# Fitting an antibody to a polar, loop-rich site

A binder that covers a polar surface has to pay for the water it displaces. This site on the target, UniProt Q58428, is made largely of loops and mixes exposed backbone with acidic, basic and aromatic side chains. The problem for an antibody Fv is to fit closely without leaving buried polar groups short of partners.

Target sequence: SGGKDINYIEVNYEIKKGSLFPPGFVDCNENISYNDEVVLIKDDTFLGIGRALMSGFEMKKAKHGALVNIRNVKS

Starting Fv: VH: QITLKESGPTLVKPTQTLTLTCSFSGFSLTTSGMGVGWIRQPPGKALEWLALIDYSDDKDHTTSLKTRLTISKDTSKNQVVLTMTNMDPVDTATYYCAREYADYESGSDYFDYWGQGTTVTVSS VL: ELVLTQPPSVSAAPGQKVTISCSGSSSNIENNYVSWYQQLPGTAPKLLIYDNNKRPSGIPDRFSGSKSGTSATLGITGLQTGDEADYYCGTFDSWRRGYVFGGGTELTVL

Folding the sequences together gives this model.
């Protein structure tokens, strides 16, 4: 399948372990489901792995609350 | 000084619609990060968050009551109104309104000023 | 069903220390800031701790908050009879897209 089947989340900053909040969010695969493993990217560069705390559809609308639990960051 | 006060009927009959008004002063719902939420507490039981409306007119409702709750604001009057349809005796509780502060950048989200609460009894 | 679990009651003597736990999940306590509220008998709740461990003006430093993983803890030292109250944790739950409170803990000072 194409790239839209990958559970990606695009961010606008260099991540660290913890939570992704809406100001750091750029875009995502809207088909992500709660608790899916996701890959975090910036400028097409892999940054790390996390777990979704809501659906991708809801992430695109969220104004507050953590979106992703960032579990691993590429060193 | 920041204050909030709940008003509305203290006795409603089953199936009736409850309308509660939160009147507040010392802050404005035009200020970024400000919101007003409703929390209820049945006699002897825990706090239950019901709904929230913020400065940007974003609204949230507790999932179990979403179809029964409506929340709105009148920024010029410093008022927030909660409407709850199809009241039942299990909805007997003290209803509080409280100021919510949320900082979208940091993720802060808490209720820093509360009204005294108003007790609503649902009974025939 | 309670999303956040607290012990129903705790007790200790005046001058002693007590802790109150709040257990949740990754969608709430682990990834969102936790607040604590004190409800004295017959009164409205009052904010006691915000952003996991910060105190509003007027709250003495014998009240403290901490968080580890999916658990948060309220600590109270130098217990006074005036601390007898119900204590509630609260936080935003990302999955439920709303605020949640714990079930409350009744503190008795013996």
């Amino acid at each position: 399948s194409g790239g839209k089947d990958i559970n990606y989340i695009e961010v606008n900053y260099e991540i660290k372990k913890g939570s992704l909040f809406p100001p750091g969010f750029v875009d995502c695969n809207e088909n992500i489901s709660y608790n899916d493993e996701v890959v975090l990217i910036k400028d097409d560069t892999f940054l790390g792995i996390g777990r979704a705390l809501m659906s991708g559809f809801e992430m695109k609308k969220a104004k507050h609350g953590a979106l992703v639990n960032i579990r691993n960051v590429k060193s | 000084q920041i204050t909030l006060k709940e008003s509305g009927p203290t006795l409603v009959k089953p199936t009736q619609t409850l309308t509660l008004t939160c009147s507040f002063s010392g802050f404005s719902l035009t200020t970024s990060g400000m919101g007003v939420g409703w929390i209820r507490q049945p006699p002897g039981k825990a706090l239950e968050w019901l709904a929230l409306i913020d400065y940007s007119d974003d609204k949230d409702h507790t999932t179990s009551l979403k179809t029964r709750l409506t929340i709105s604001k009148d920024t010029s009057k410093n008022q927030v109104v909660l409407t709850m349809t199809n009241m039942d005796p299990v909805d007997t509780a003290t209803y509080y309104c409280a100021r919510e502060y949320a900082d979208y950048e940091s993720g802060s989200d808490y209720f820093d000023y509360w009204g005294q609460g108003t007790t609503v009894t649902v009974s025939s | 069903e309670l999303v956040l679990t607290q012990p129903p009651s705790v007790s200790a003597a005046p001058g002693q220390k007590v802790t109150i736990s709040c257990s949740g999940s990754s969608s709430n306590i682990e990834n969102n800031y936790v607040s604590w509220y004190q409800q004295l008998p017959g009164t409205a709740p009052k904010l006691l701790i915000y952003d996991n461990n910060k105190r509003p003006s007027g709250i003495p430093d014998r009240f403290s908050g901490s968080k580890s993983g999916t658990s948060a803890t309220l600590g109270i030292t130098g217990l006074q009879t005036g601390d007898e109250a119900d204590y509630y944790c609260g936080t935003f739950d990302s999955w439920r897209r709303g605020y949640v409170f714990g079930g409350g803990t009744e503190l008795t000072v013996l």

All structures and binding effects described here are computed, not measured in a laboratory. Antibody residues are labelled heavy or light and numbered sequentially along each chain; all other residues belong to the target. Each mutant is made from the best design so far and compared with it.

## Mutant 1: light Phe92Asn

Q: Which is predicted to bind more strongly, light Phe92Asn or the starting design?

A: The starting design is, and it stays. In CDR-L3, light Phe92 rests against the target's His64 and Gly65. With asparagine there, the antibody cannot be placed reliably on the target. A small polar amide is probably a poor replacement for a broad ring covering this loop.

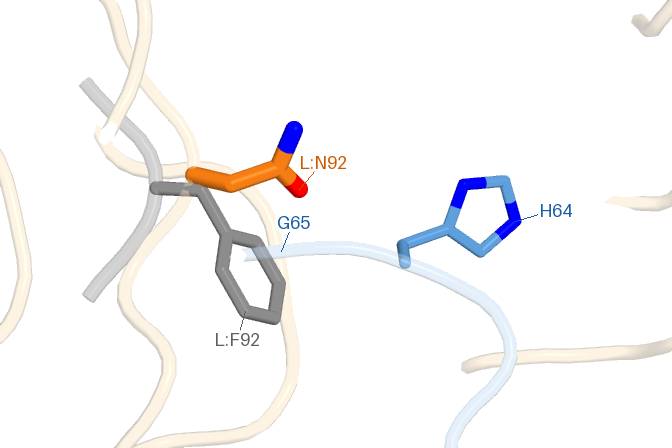
Light Phe92Asn, with the old side chain in gray, the new one in orange, and target His64 and Gly65 in blue. These views use one predicted model apiece and draw its polar contacts as dashes; some don't hold up in repeat predictions, and the text doesn't count them.

## Mutant 2: heavy Gly107Phe + light Phe92Thr

Q: Does heavy Gly107Phe + light Phe92Thr gain or lose predicted affinity?

A: It loses a great deal, so the starting design is kept. Heavy Gly107, in CDR-H3, only grazes target Phe21, and the mutant yields no dependable model of the complex. Threonine again removes the ring beside His64 and Gly65, while the new phenylalanine may crowd or stiffen CDR-H3. Their shares of the loss cannot be separated.

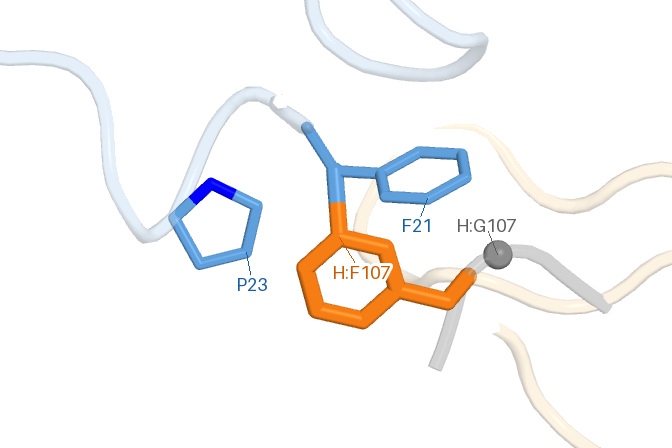
Heavy Gly107Phe, shown with target Phe21 and Pro23.

## Mutant 3: heavy Glu105Tyr + light Phe92Trp

Q: Would heavy Glu105Tyr + light Phe92Trp be a gain or a loss for modelled binding?

A: A gain, and both substitutions are carried forward. The partners stay the same: Pro23 for heavy 105, His64 and Gly65 for light 92. Tyrosine plausibly suits the nonpolar proline ring better than glutamate does, and tryptophan offers the loop a wider face than phenylalanine. Either or both could be responsible.

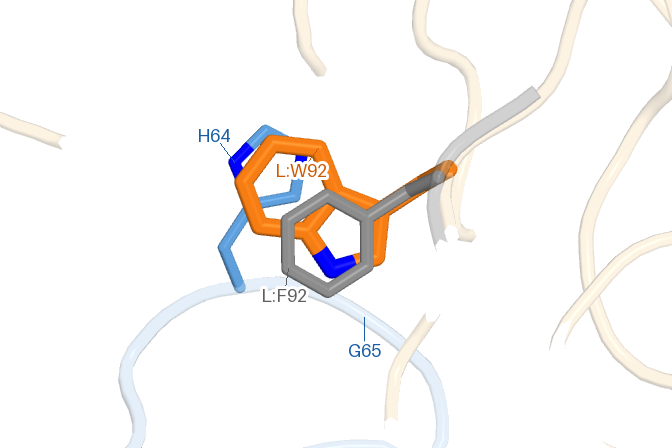
Light Phe92Trp, shown with target His64 and Gly65.

## Mutant 4: light Trp92Phe + light Arg97Asp

Q: Would you expect light Trp92Phe + light Arg97Asp to loosen the antibody's hold?

A: Yes, the predicted hold is far looser, and neither substitution is kept. Beforehand, light Trp92 covers His64 and Gly65, while light Arg97 forms a salt bridge with Glu58 despite the nearby positive charge of Lys61. Afterwards, the binding arrangement is uncertain. Aspartate would replace that bridge with repulsion, a plausible cost, although the smaller ring at light 92 may contribute too.

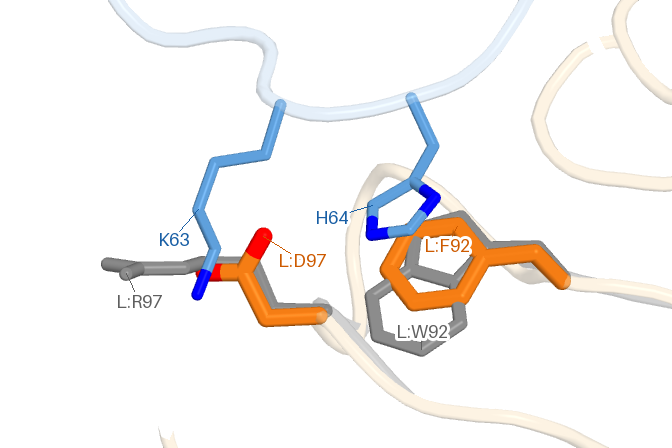
Light Trp92Phe + light Arg97Asp with target Lys63 and His64, the old binder overlaid on the new pose.

## Mutant 5: heavy Ser56Asn

Q: Does heavy Ser56Asn leave predicted binding unchanged?

A: Yes, essentially, so serine stays. Neither residue keeps a steady contact with the target from this CDR-H2 position. Elsewhere, heavy Asp58 gains a salt bridge with Lys63 and light Trp92 a hydrogen bond to the His64 backbone, with no evident net benefit.

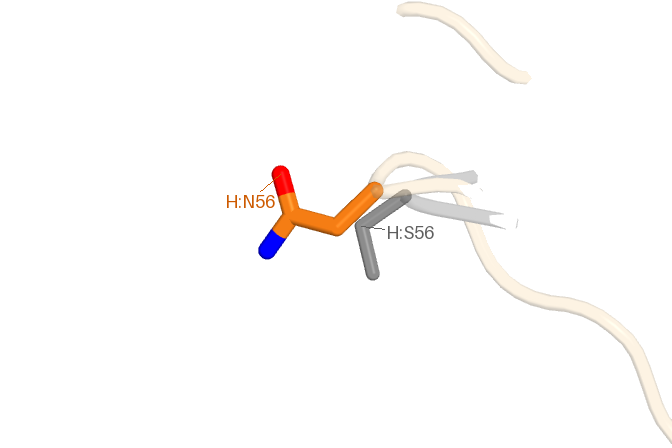
Heavy Ser56Asn, with no target residue near enough to be drawn.

## Mutant 6: heavy Asp109Ser

Q: How does heavy Asp109Ser rank against the best design so far in computed binding strength?

A: They look equivalent, and aspartate is retained. Heavy Asp109, in CDR-H3, lies against His64 and hydrogen-bonds to it, whereas serine hardly reaches it. Heavy Tyr105 also leaves Pro23. Other contacts may compensate: heavy Leu52 meets His64, heavy Glu100 hydrogen-bonds to it, and light Ser26 hydrogen-bonds to Tyr34.

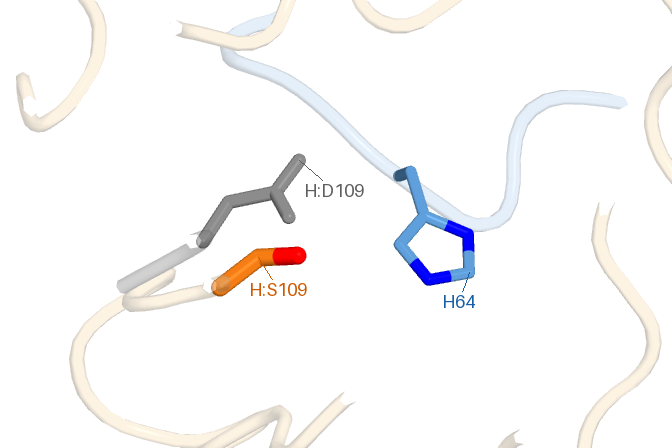
Heavy Asp109Ser, shown with target His64.

## Mutant 7: heavy Ala102Ile

Q: Is heavy Ala102Ile predicted to gain or lose affinity?

A: The predicted gain is large, making this the best design so far. In CDR-H3, heavy Ala102 only brushes His64, but isoleucine packs against it. The branched hydrocarbon probably fills space left empty beside the histidine ring. His64 also changes hydrogen-bond partners, from heavy Asp109 to heavy Asp58.

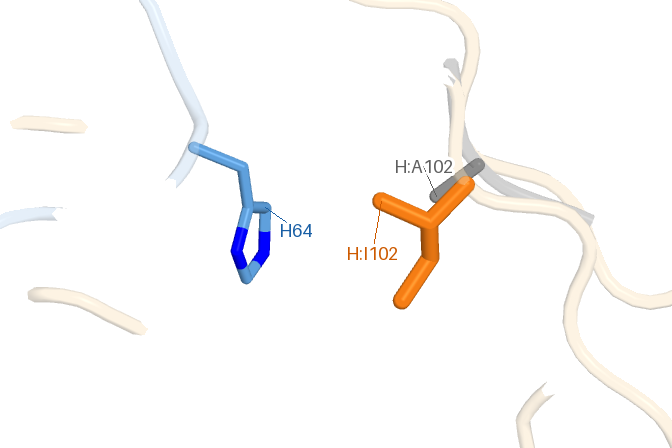
Heavy Ala102Ile, shown with target His64.

## Mutant 8: light Ser94Tyr + light Trp95His

Q: Is light Ser94Tyr + light Trp95His a gain or a loss for expected binding?

A: A large loss, so the pair is dropped. In CDR-L3, light Ser94 hydrogen-bonds to the Ala66 backbone and light Trp95 leans on Tyr34. The mutant's placement is too uncertain to assign contacts. Tyrosine may be too long to reproduce serine's bond, and histidine offers less surface than tryptophan, but neither is tested alone.

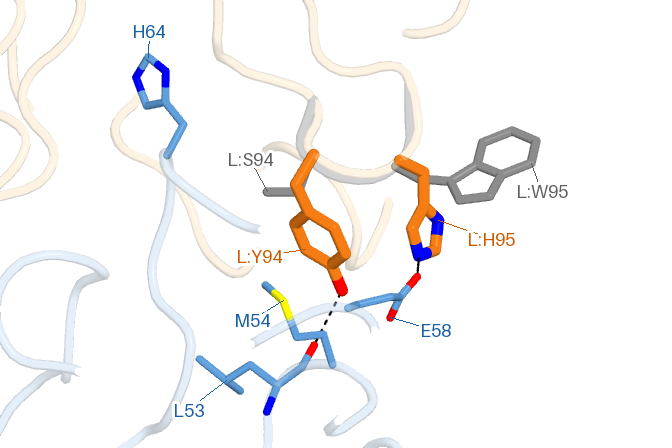
Light Ser94Tyr + light Trp95His with target Leu53, Met54, Glu58 and His64, the old binder overlaid on the new pose.

## Mutant 9: heavy Ile102Trp

Q: Should heavy Ile102Trp be expected to loosen the grip on the target?

A: Yes, the modelled grip loosens, and isoleucine stays. Tryptophan reaches Lys63 as well as His64, and heavy Ser56 and heavy Glu100 gain hydrogen bonds to those residues, respectively. However, heavy Tyr104 trades both for Pro22, and heavy Asp58 loses its bond to His64. The large ring seems to make its contacts at its neighbours' expense.

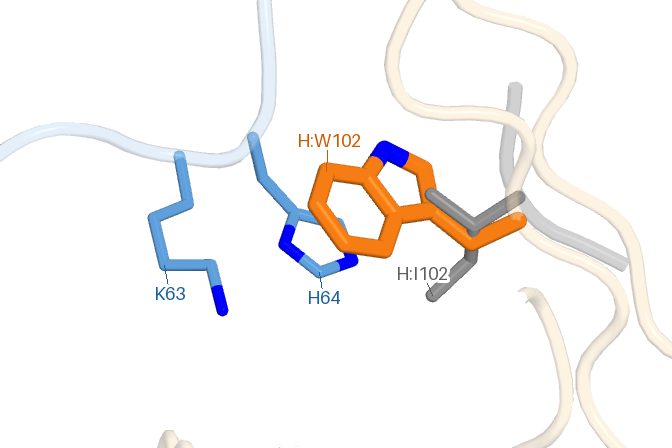
Heavy Ile102Trp, shown with target Lys63 and His64.

## Mutant 10: heavy Ile102Phe

Q: Is computed binding unchanged by heavy Ile102Phe?

A: No, it falls sharply, and isoleucine again stays. Like tryptophan, phenylalanine touches Lys63 and His64, while heavy Tyr104 loses both and heavy Asp58 loses its His64 bond. Lys63 gains salt bridges with heavy Asp54 and heavy Asp58 and a hydrogen bond with heavy Ser56, which apparently cannot make up the difference. The contacts do not explain why this smaller ring fares worse than tryptophan.

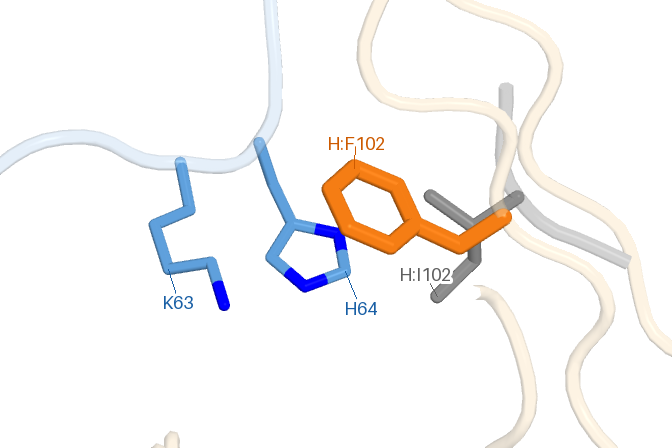
Heavy Ile102Phe, shown with target Lys63 and His64.

## Mutant 11: heavy Asp60Tyr + light Trp95Tyr

Q: Which is expected to bind more strongly, heavy Asp60Tyr + light Trp95Tyr or the best design so far?

A: Neither; they look alike, and the pair is not adopted. Heavy 60 remains at the fringe, skimming His64 as aspartate and also Lys63 as tyrosine. Light Tyr95 keeps the contact with Tyr34, suggesting that another large aromatic can serve there. Meanwhile, heavy Asp109 returns to His64, and heavy Asp58 swaps its His64 bond for a salt bridge with Lys63.

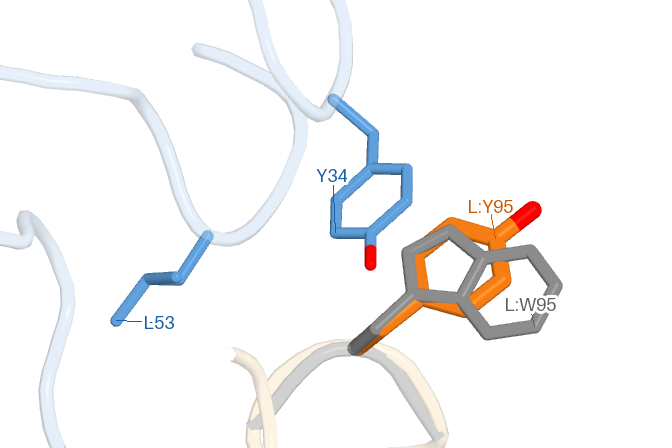
Light Trp95Tyr, shown with target Tyr34 and Leu53.

## Mutant 12: heavy Ile102Tyr

Q: Does predicted affinity rise or fall with heavy Ile102Tyr?

A: Neither; it is about the same, so isoleucine remains. Tyrosine keeps the packing against His64 and adds hydrogen bonds to the backbone of Lys63 and Gly65. Heavy Asp58 loses its contacts with Lys63 and His64, while heavy Asp109 engages His64. Heavy Tyr104 exchanges His64 for Pro22 but does not lose Lys63. That difference and the backbone bonds may explain why tyrosine is tolerated where phenylalanine and tryptophan are costly.

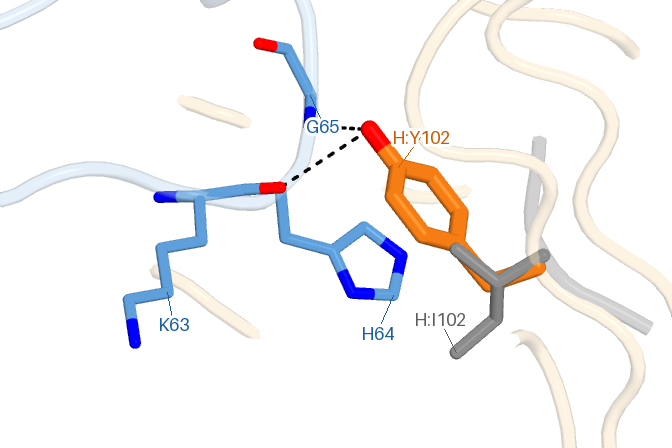
Heavy Ile102Tyr, shown with target Lys63, His64 and Gly65.

## Mutant 13: heavy Asp58Trp + light Ser26Met

Q: Would heavy Asp58Trp + light Ser26Met count as a gain or a loss in predicted binding?

A: A gain, and both are carried forward. Heavy Asp58 touches Lys63 and hydrogen-bonds to His64; tryptophan lies against both, and heavy Asp109 takes over the bond. In CDR-L1, light Ser26 scarcely meets Tyr34 and Leu53, whereas methionine extends across Tyr34, Asn35, Arg51, Leu53 and Asn69. Light Ser27 also settles against Tyr34. Both substitutions plausibly bury more surface, so neither can take sole credit.

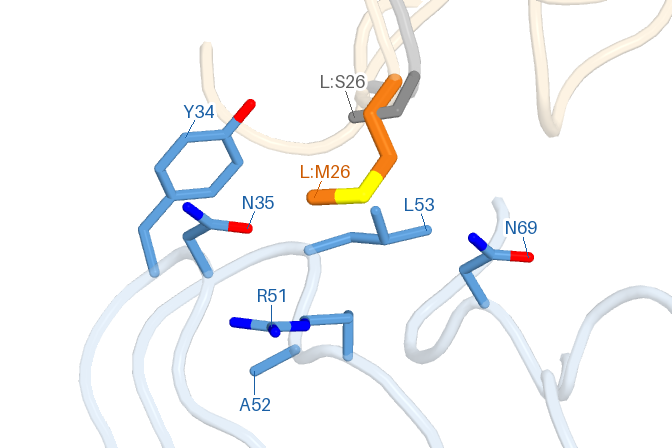
Light Ser26Met, shown with target Tyr34, Asn35, Arg51, Ala52, Leu53 and Asn69.

## Mutant 14: heavy Ser106Phe

Q: Would you expect a looser hold with heavy Ser106Phe?

A: Yes, the prediction is slightly looser, so serine is kept. Either side chain makes only glancing contact with Phe21 from CDR-H3, and the added ring finds no real packing partner. The contacts give no clear cause for the small loss.

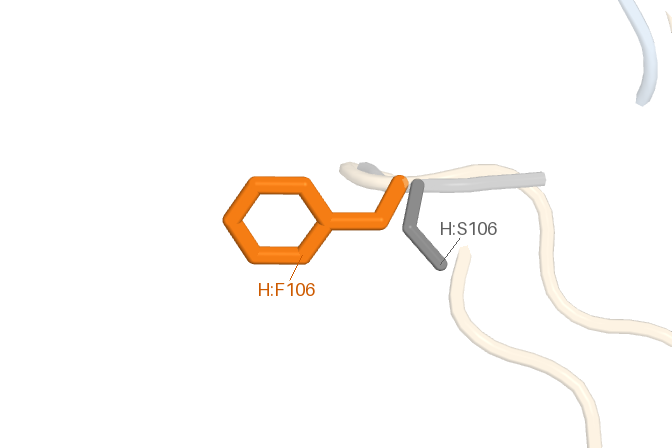
Heavy Ser106Phe, with no target residue near enough to be drawn.

## What this target wants from a binder

The best design overall is mutant 13, predicted to bind far better than the start. It carries heavy Asp58Trp + heavy Ala102Ile + heavy Glu105Tyr + light Ser26Met + light Phe92Trp.

Final Fv: VH: QITLKESGPTLVKPTQTLTLTCSFSGFSLTTSGMGVGWIRQPPGKALEWLALIDYSDWKDHTTSLKTRLTISKDTSKNQVVLTMTNMDPVDTATYYCAREYIDYYSGSDYFDYWGQGTTVTVSS VL: ELVLTQPPSVSAAPGQKVTISCSGSMSNIENNYVSWYQQLPGTAPKLLIYDNNKRPSGIPDRFSGSKSGTSATLGITGLQTGDEADYYCGTWDSWRRGYVFGGGTELTVL

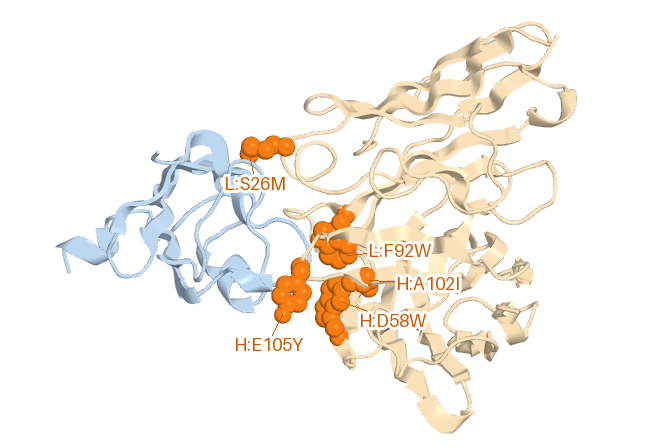
The whole final complex, with the target in pale blue, the binder in pale orange, and side chains that differ from the start as orange spheres.

The predictions favor close packing around the target loop from Lys63 to Gly65, especially His64. The clearest preference is at heavy 102, for isoleucine or a tyrosine that bonds to the backbone. Aromatic side chains at light 92, heavy 58 and heavy 104 complete the enclosure. Farther out, heavy Tyr105 covers Pro23, light Met26 spans the patch around Leu53, and tryptophan or tyrosine at light 95 meets Tyr34. Of the retained substitutions, all but heavy Ala102Ile are supported only in pairs.

The favored design also keeps its polar anchors: light Asn31 to Ser19, light Asn32 and light Ser94 to the Ala66 backbone, and light Arg97 to Glu58. Heavy 56 and heavy 109 each tolerate the polar replacement tried.

The predictions argue against small polar residues at light 92 and against phenylalanine or tryptophan at heavy 102; phenylalanine at heavy 106 is mildly unfavorable. Paired substitutions also cast suspicion on bulk at heavy 107 or light 94, histidine at light 95 and an acid at light 97. Extra size or extra polar contacts alone do not ensure a predicted gain, so judge each side chain by what its neighbours lose as well as by what it touches.